A glutamate set in a largely nonpolar stretch of loop was the most distinctive residue of the site on the target, a cupin domain-containing protein. The starting design was a 63-residue minibinder with two helices joined by a loop. All structures and binding effects described here came from computational prediction, and none was measured in the laboratory.

Target sequence: MRIIDPVEHEQEQWRLGVLTRMRVSALTGAAQLCIFEQWCDPDCGAPIHLHAVEEVLTVLAGQAEVWVGEECATLTAGQSVIVPAGYRHGFRNTGETTLHVEATLAAPMFEAAFDDLRETGRRWLPRSITPP

Starting binder: VSEEYKRAVKATKNYFESAYSLYKNNPEVFQNDKKSKEHGKSMKKSWKKSIKELEEEEKKLKQ

A model of the two together, with the target as the first chain:
């Protein structure tokens, strides 16, 4: 049995107003899943992107406008959304306080293709892999 | 090299292999718009490259 203590992982600034902390990945011993948290300033979040795998996004505190494919909804604390594999999606903090979310991906590491970037974004890889 | 690192290499390679196989055989998993199709093609190339890199890493770890 492996217990993972999140205090062992530092917050990373992924973009303006967005801090990310890994909770679970291949680096912590997972084979099939990763879990991470994000804290987003007002009007900040994730630009439109997709994953090759299913995601669950949960709002832990605050509120977010979320896009999944052609649908849009506002989520508040305690609510989750399922993002199907291959679906373009994004979210934005529409509140006045910090948005706190948790994401689970059906992959042992973070991988995303962002509309505004030419390369796939990856995090929590073994150190031997060249970034794409 | 720790057993945790060896497991991470294997888990990551298994993901890339599964993703590559799934999308090669079922490209419709991506949405039908142009941008989603472009992402799928780019990711498939990246997965193929990374599988080769991880195969090399696994060989080193056995020596």
């Amino acid at each position: 049995m492996r217990i993972i203590d999140p205090v062992e992982h530092e917050q990373e600034q992924w973009r303006l107003g967005v801090l990310t902390r890994m909770r679970v990945s291949a680096l912590t011993g997972a084979a099939q899943l990763c879990i991470f948290e994000q804290w987003c300033d007002p009007d900040c979040g994730a630009p439109i992107h997709l994953h090759a795998v299913e995601e669950v996004l949960t709002v832990l505190a605050g509120q977010a406008e979320v896009w999944v494919g052609e649908e849009c909804a506002t989520l508040t604390a305690g609510q989750s959304v399922i993002v199907p594999a291959g679906y373009r999606h994004g979210f934005r903090n529409t509140g006045e306080t910090t948005l706190h979310v948790e994401a689970t991906l059906a992959a042992p590491m973070f991988e995303a293709a962002f509309d505004d970037l030419r390369e796939t974004g990856r995090r929590w890889l073994p150190r031997s892999i060249t970034p794409p | 090299v720790s057993e945790e690192y060896k497991r991470a290499v294997k888990a990551t390679k298994n993901y890339f292999e599964s993703a590559y196989s799934l999308y090669k055989n079922n490209p419709e998993v991506f949405q039908n718009d142009k941008k989603s199709k472009e992402h799928g093609k780019s990711m498939k190339k990246s997965w193929k490259k990374s599988i080769k890199e991880l195969e090399e890493e696994e060989k080193k770890l056995k020596q």

In the starting model this glutamate, target E111, accepted hydrogen bonds from binder Y15 on the first helix and W47 on the second. The binder's loop lay near target A85–R88, and both helices reached target P126–I129. Each mutant was compared with the parent sequence, the best design up to that point. All mutations were in the binder.

## Mutant 1: N32Q

N32Q was predicted to bind better than the starting design. The asparagine, in the binder's loop, had made no steady contact, whereas the glutamine packed against target Y87, probably because its extra methylene let it reach the ring. Binder Q31 gave up its own contact with Y87, and binder Q31 and K35 lost hydrogen bonds to the target backbone. This mutant became the parent sequence.

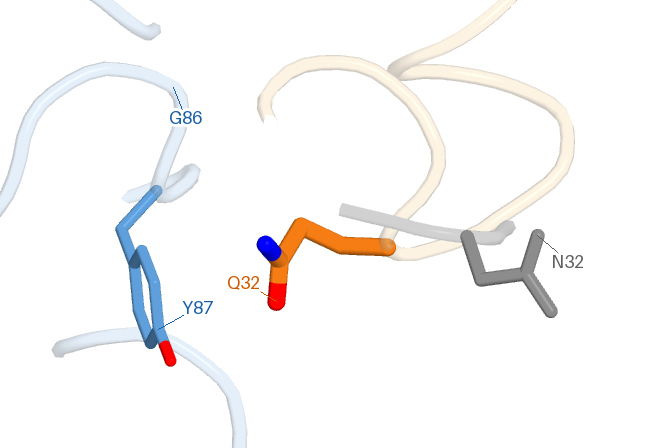
N32Q near target G86 and Y87, with the old side chain in gray, the new one in orange and target residues in blue. Throughout, dashed lines are the polar contacts of just the one model drawn; the text counts only contacts that most of the models share.

## Mutant 2: Y15I/Q32V/M43F/S46W

Y15I/Q32V/M43F/S46W was predicted to bind far worse and was discarded. Binder Y15 had packed against target V53, A107, P108, M109 and E111; isoleucine kept only A107 and P108 and had no hydroxyl to offer E111. Binder V32 merely grazed target G86 and Y87. On the second helix, F43 lay against target L50, A52 and G86, while W46 exchanged the serine's hydrogen bond to target R122 for broad packing. The whole binder sat differently, and no single mutation could be blamed.

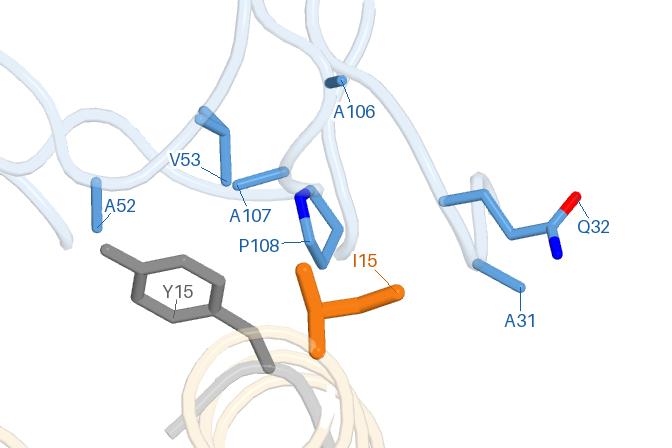
Y15I, with target residues including V53, A107 and P108.

## Mutant 3: V1I/F16G/S46A/E57M

Predicted binding fell steeply for V1I/F16G/S46A/E57M, and the parent sequence was kept. Glycine removed the ring that binder F16 had laid against target M109 and R122, and alanine removed binder S46's hydrogen bond to the same arginine. Binder I1 and M57 gained contacts with target I129 and P126, respectively. These apparently could not offset the losses, to which glycine's tendency to destabilize helices may have added.

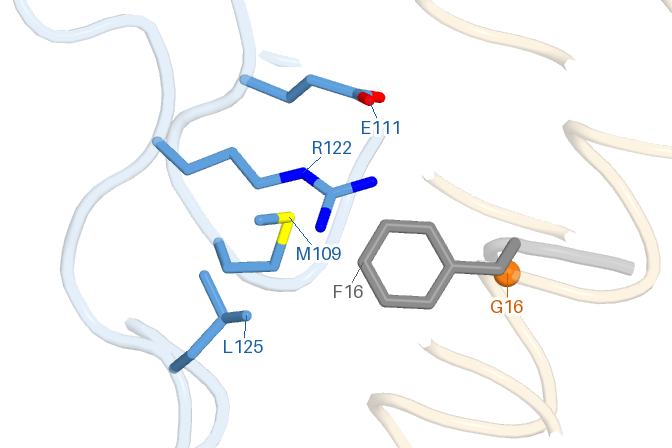
F16G beside target M109, E111, R122 and L125.

## Mutant 4: Y15H/F16I/K35D/E53D

Y15H/F16I/K35D/E53D was also predicted to bind much worse and was dropped. Binder H15 no longer reached target V53 or E111, and I16 kept target M109 but lost R122. On the second helix, D35 formed a salt bridge with target R88 but brought negative charge close to target D115, while D53 packed against target I129. The smaller side chains at 15 and 16 and the charge repulsion were all plausible causes.

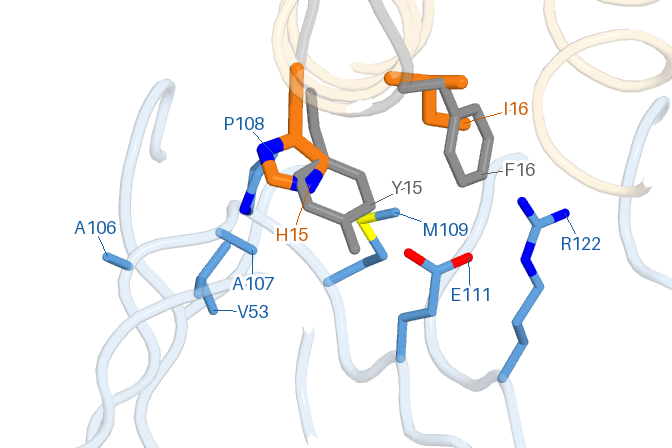
Y15H and F16I, with target residues including V53, M109, E111 and R122.

## Mutant 5: Y5E

Y5E left predicted binding essentially unchanged. The tyrosine, early in the first helix, had packed on target P126 and hydrogen-bonded to S128. Glutamate preserved both interactions and added hydrogen bonds to the backbone of target R127 and S128. The cost of stripping water from a carboxylate may have cancelled that gain. The mutation was not adopted at this step.

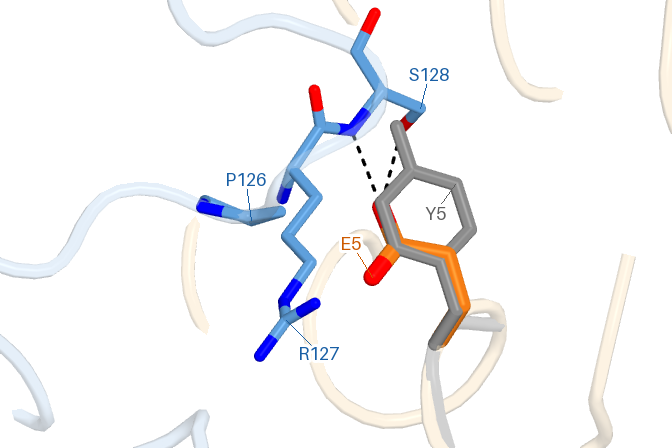
Y5E beside target P126, R127 and S128.

## Mutant 6: E4D

With E4D, the binder was predicted to bind about as well as before. The glutamate had only brushed target R2 in the parent model, and the shorter aspartate formed a salt bridge with it. Ion pairs at the edge of an interface compete with water and often add little, which may have applied here. E4 was retained.

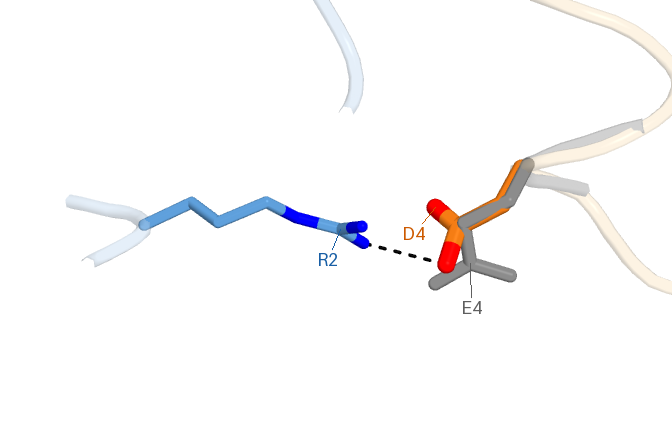
E4D beside target R2.

## Mutant 7: Y5K/A19G/K35P/L54Q

The mutant Y5K/A19G/K35P/L54Q was predicted to bind worse and was set aside. Binder K5 hydrogen-bonded to the backbone of target R127 and S128 but left P126, and G19 lost a faint contact with target A52. Binder P35 kept target R88 but not D115, while Q54 traded packing on target I129 for a hydrogen bond to the P126 backbone. Binder Q32 also lost target Y87. Glycine and proline may have unsettled the helices, though their effects were not isolated.

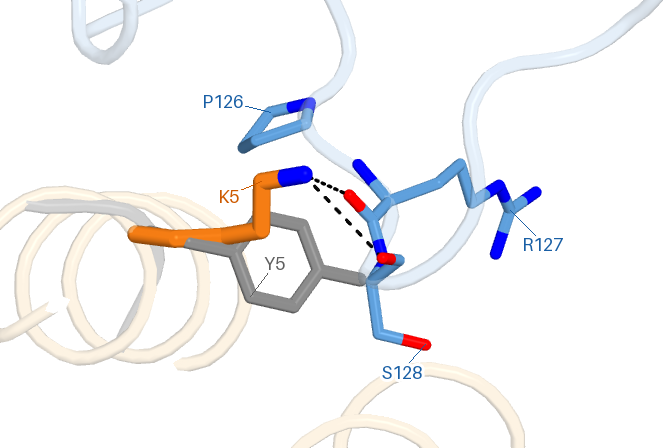
Y5K beside target P126, R127 and S128.

## Mutant 8: Y5E/E17Q/N26A/L54V

Y5E/E17Q/N26A/L54V was predicted to bind better and became the new parent sequence. Binder E5 again hydrogen-bonded to the backbone of target R127 and S128, while binder positions 17 and 26 made no steady contact before or after. V54 packed on target I129 as leucine had, and binder V9, T12 and E57 now joined it. The smaller valine may have let I129 settle between the helices, but since Y5E alone had been neutral and the others were not tried singly, the gain could be credited only to the set.

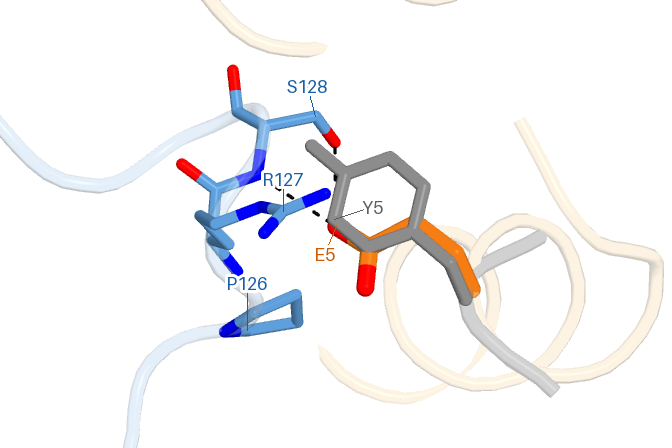
Y5E beside target P126, R127 and S128.

## Mutant 9: A8S

A8S made no appreciable difference to predicted binding and was not kept. Serine packed against target A26 and P126 just as alanine had, although binder E5 lost its contact with P126. This first-helix position seemed to tolerate a hydroxyl on a side chain that stayed small.

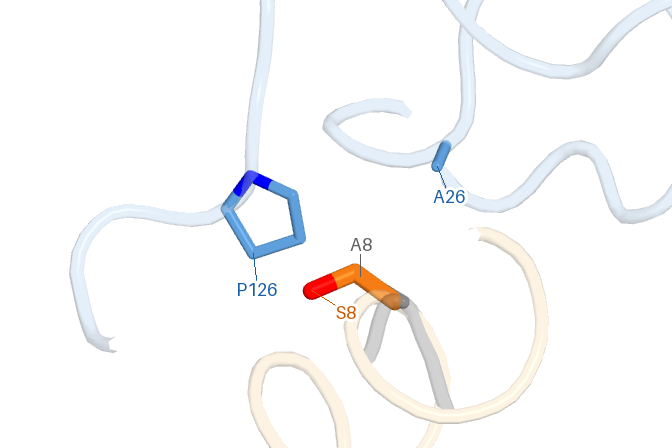
A8S beside target A26 and P126.

## Mutant 10: F30Q

The loop mutant F30Q was predicted to bind worse, so F30 was retained. The phenylalanine had covered target L50, A52 and G86, whereas glutamine made no steady contact, probably because a polar amide gained little from this nonpolar patch. Binder Y23 and M43 picked up target A52 and L50, respectively, but M43 lost target E111.

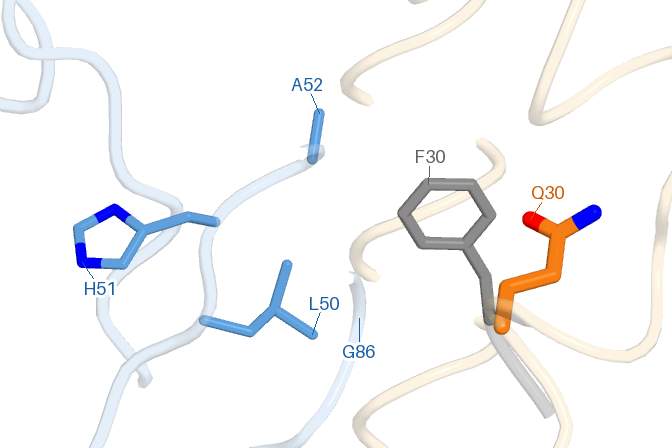
F30Q beside target L50, H51, A52 and G86.

## Mutant 11: K35Q

Predicted binding was about the same for K35Q, and the parent sequence stood. Glutamine packed against target R88 and D115, as lysine had. Between these oppositely charged neighbours, a positive charge on the binder appeared dispensable.

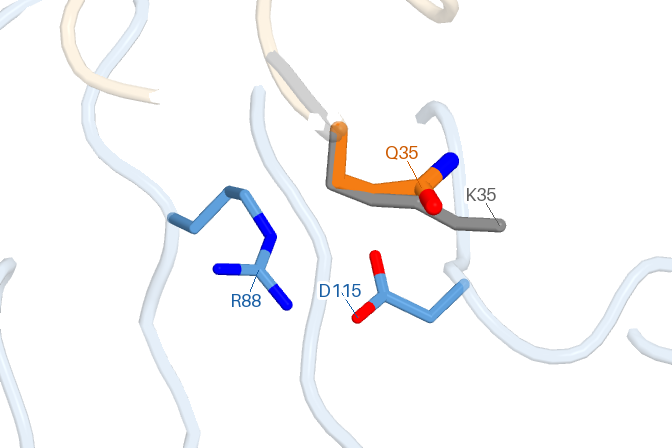
K35Q beside target R88 and D115.

## Mutant 12: F16Y

F16Y was predicted to bind neither better nor worse and was not adopted. Tyrosine kept the packing on target R122 and added a hydrogen bond to it, but lost the phenylalanine's contact with target M109. The polar gain and the nonpolar loss may have balanced.

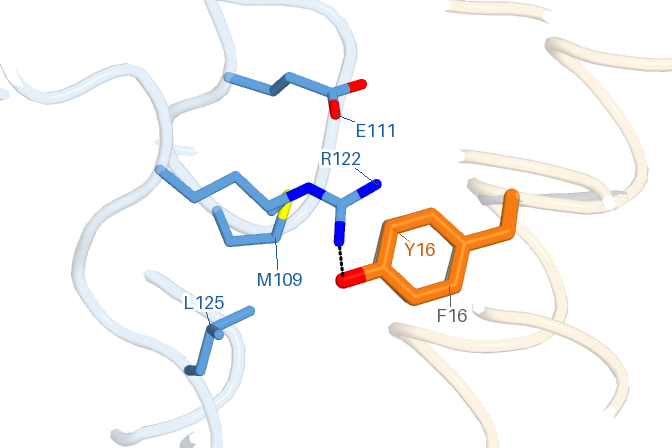
F16Y beside target M109, E111, R122 and L125.

## Mutant 13: Y15S

For Y15S, the prediction was worse binding, and the tyrosine stayed. Serine touched only target P108 and M109, giving up V53, A107 and the hydrogen bond to E111. A hydroxyl alone was apparently insufficient without a ring to fill the space and carry it to the glutamate. This single mutation supported a role for Y15 in the declines of mutants 2 and 4.

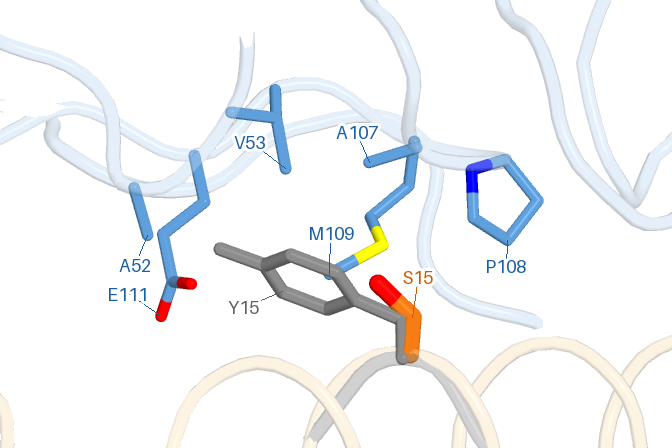
Y15S, with target residues including V53, P108, M109 and E111.

## Mutant 14: E5Y/Q32H/K34S/V54L

E5Y/Q32H/K34S/V54L roughly matched the parent sequence in predicted binding and did not replace it. Binder H32 packed on target Y87 as glutamine had, and position 34 remained without steady contact. The restored Y5 lacked glutamate's backbone hydrogen bonds, and although L54 still met target I129, binder V9 and T12 no longer did. That these losses cost so little cast doubt on the packing explanation for mutant 8.

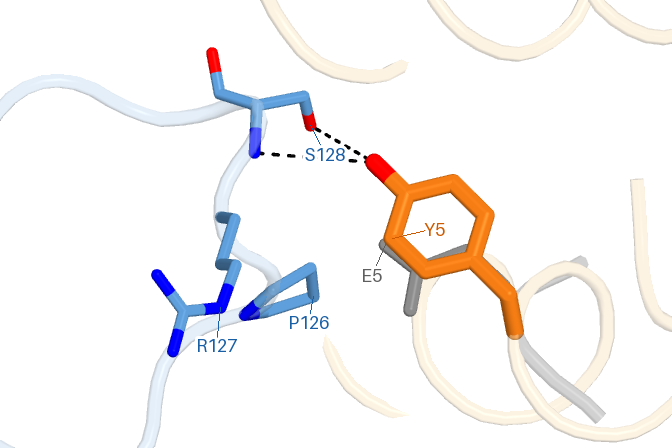
E5Y beside target P126, R127 and S128.

## Mutant 15: T12W

T12W was predicted to bind worse and was rejected. The threonine, on the first helix, had packed on target P126 and I129. Tryptophan left I129, spread across target A26, L27, M109, L125 and P126, and hydrogen-bonded to the backbone of target W124. Meanwhile, binder E5 lost P126 and its backbone hydrogen bonds, suggesting that the bulky ring gained contacts by displacing its surroundings.

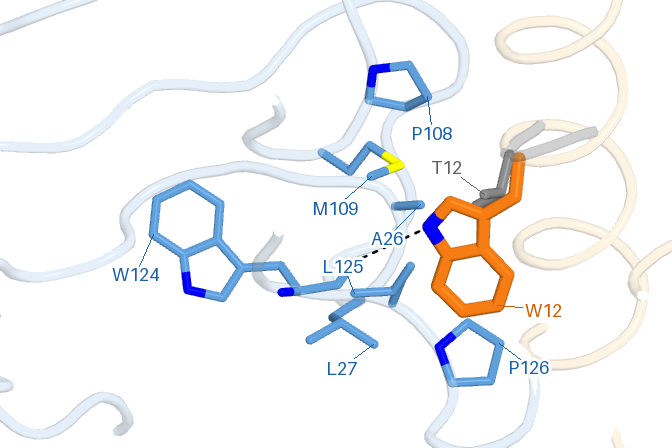
T12W, with target residues including A26, L27, M109, W124 and P126.

## Mutant 16: A8L

A8L was predicted to bind worse and was not carried forward. Leucine touched target A26 and P126, as alanine had. Binder E5 lost P126, but that had also happened with the neutral A8S, so the contacts did not explain the decline. Crowding by the larger side chain was a possible cause.

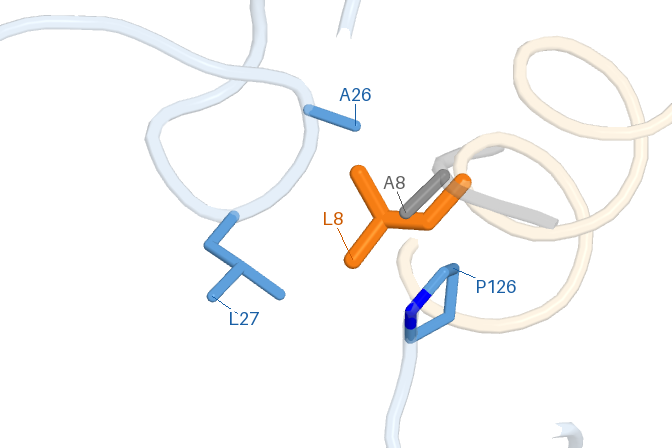
A8L beside target A26, L27 and P126.

## What the predictions favored

The best design overall was mutant 8, which carried Y5E/E17Q/N26A/N32Q/L54V relative to the start. It was predicted to bind better than the starting design, with a confidently modelled interface.

Final binder: VSEEEKRAVKATKNYFQSAYSLYKNAPEVFQQDKKSKEHGKSMKKSWKKSIKEVEEEEKKLKQ

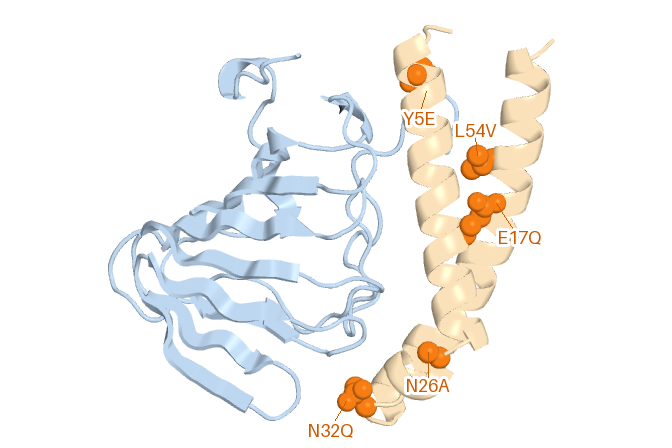
The final complex, with the target in pale blue, the binder in pale orange and side chains that differ from the start as orange spheres.

The predictions favored aromatic side chains at the core of the interface: binder Y15 reaching across target V53 and A107–M109 to E111, binder F30 covering target L50, A52 and G86, and either F or Y at binder position 16 against target R122. Binder position 32 suited a side chain able to reach target Y87, such as glutamine. Hydrogen bonds from binder W47 to target E111, H39 to D115, and S46 and S50 to R122 persisted in the final model, although none was tested in isolation.

Small residues were favored at binder positions 8 and 12, near target P126, while positions 4, 5 and 35 allowed some polar alternatives. The predictions argued against bulk at 8 or 12 and against removing the ring at 15 or 30. Less certainly, because they appeared only in combinations, they disfavored glycine or proline in the helices and an acidic residue beside target D115.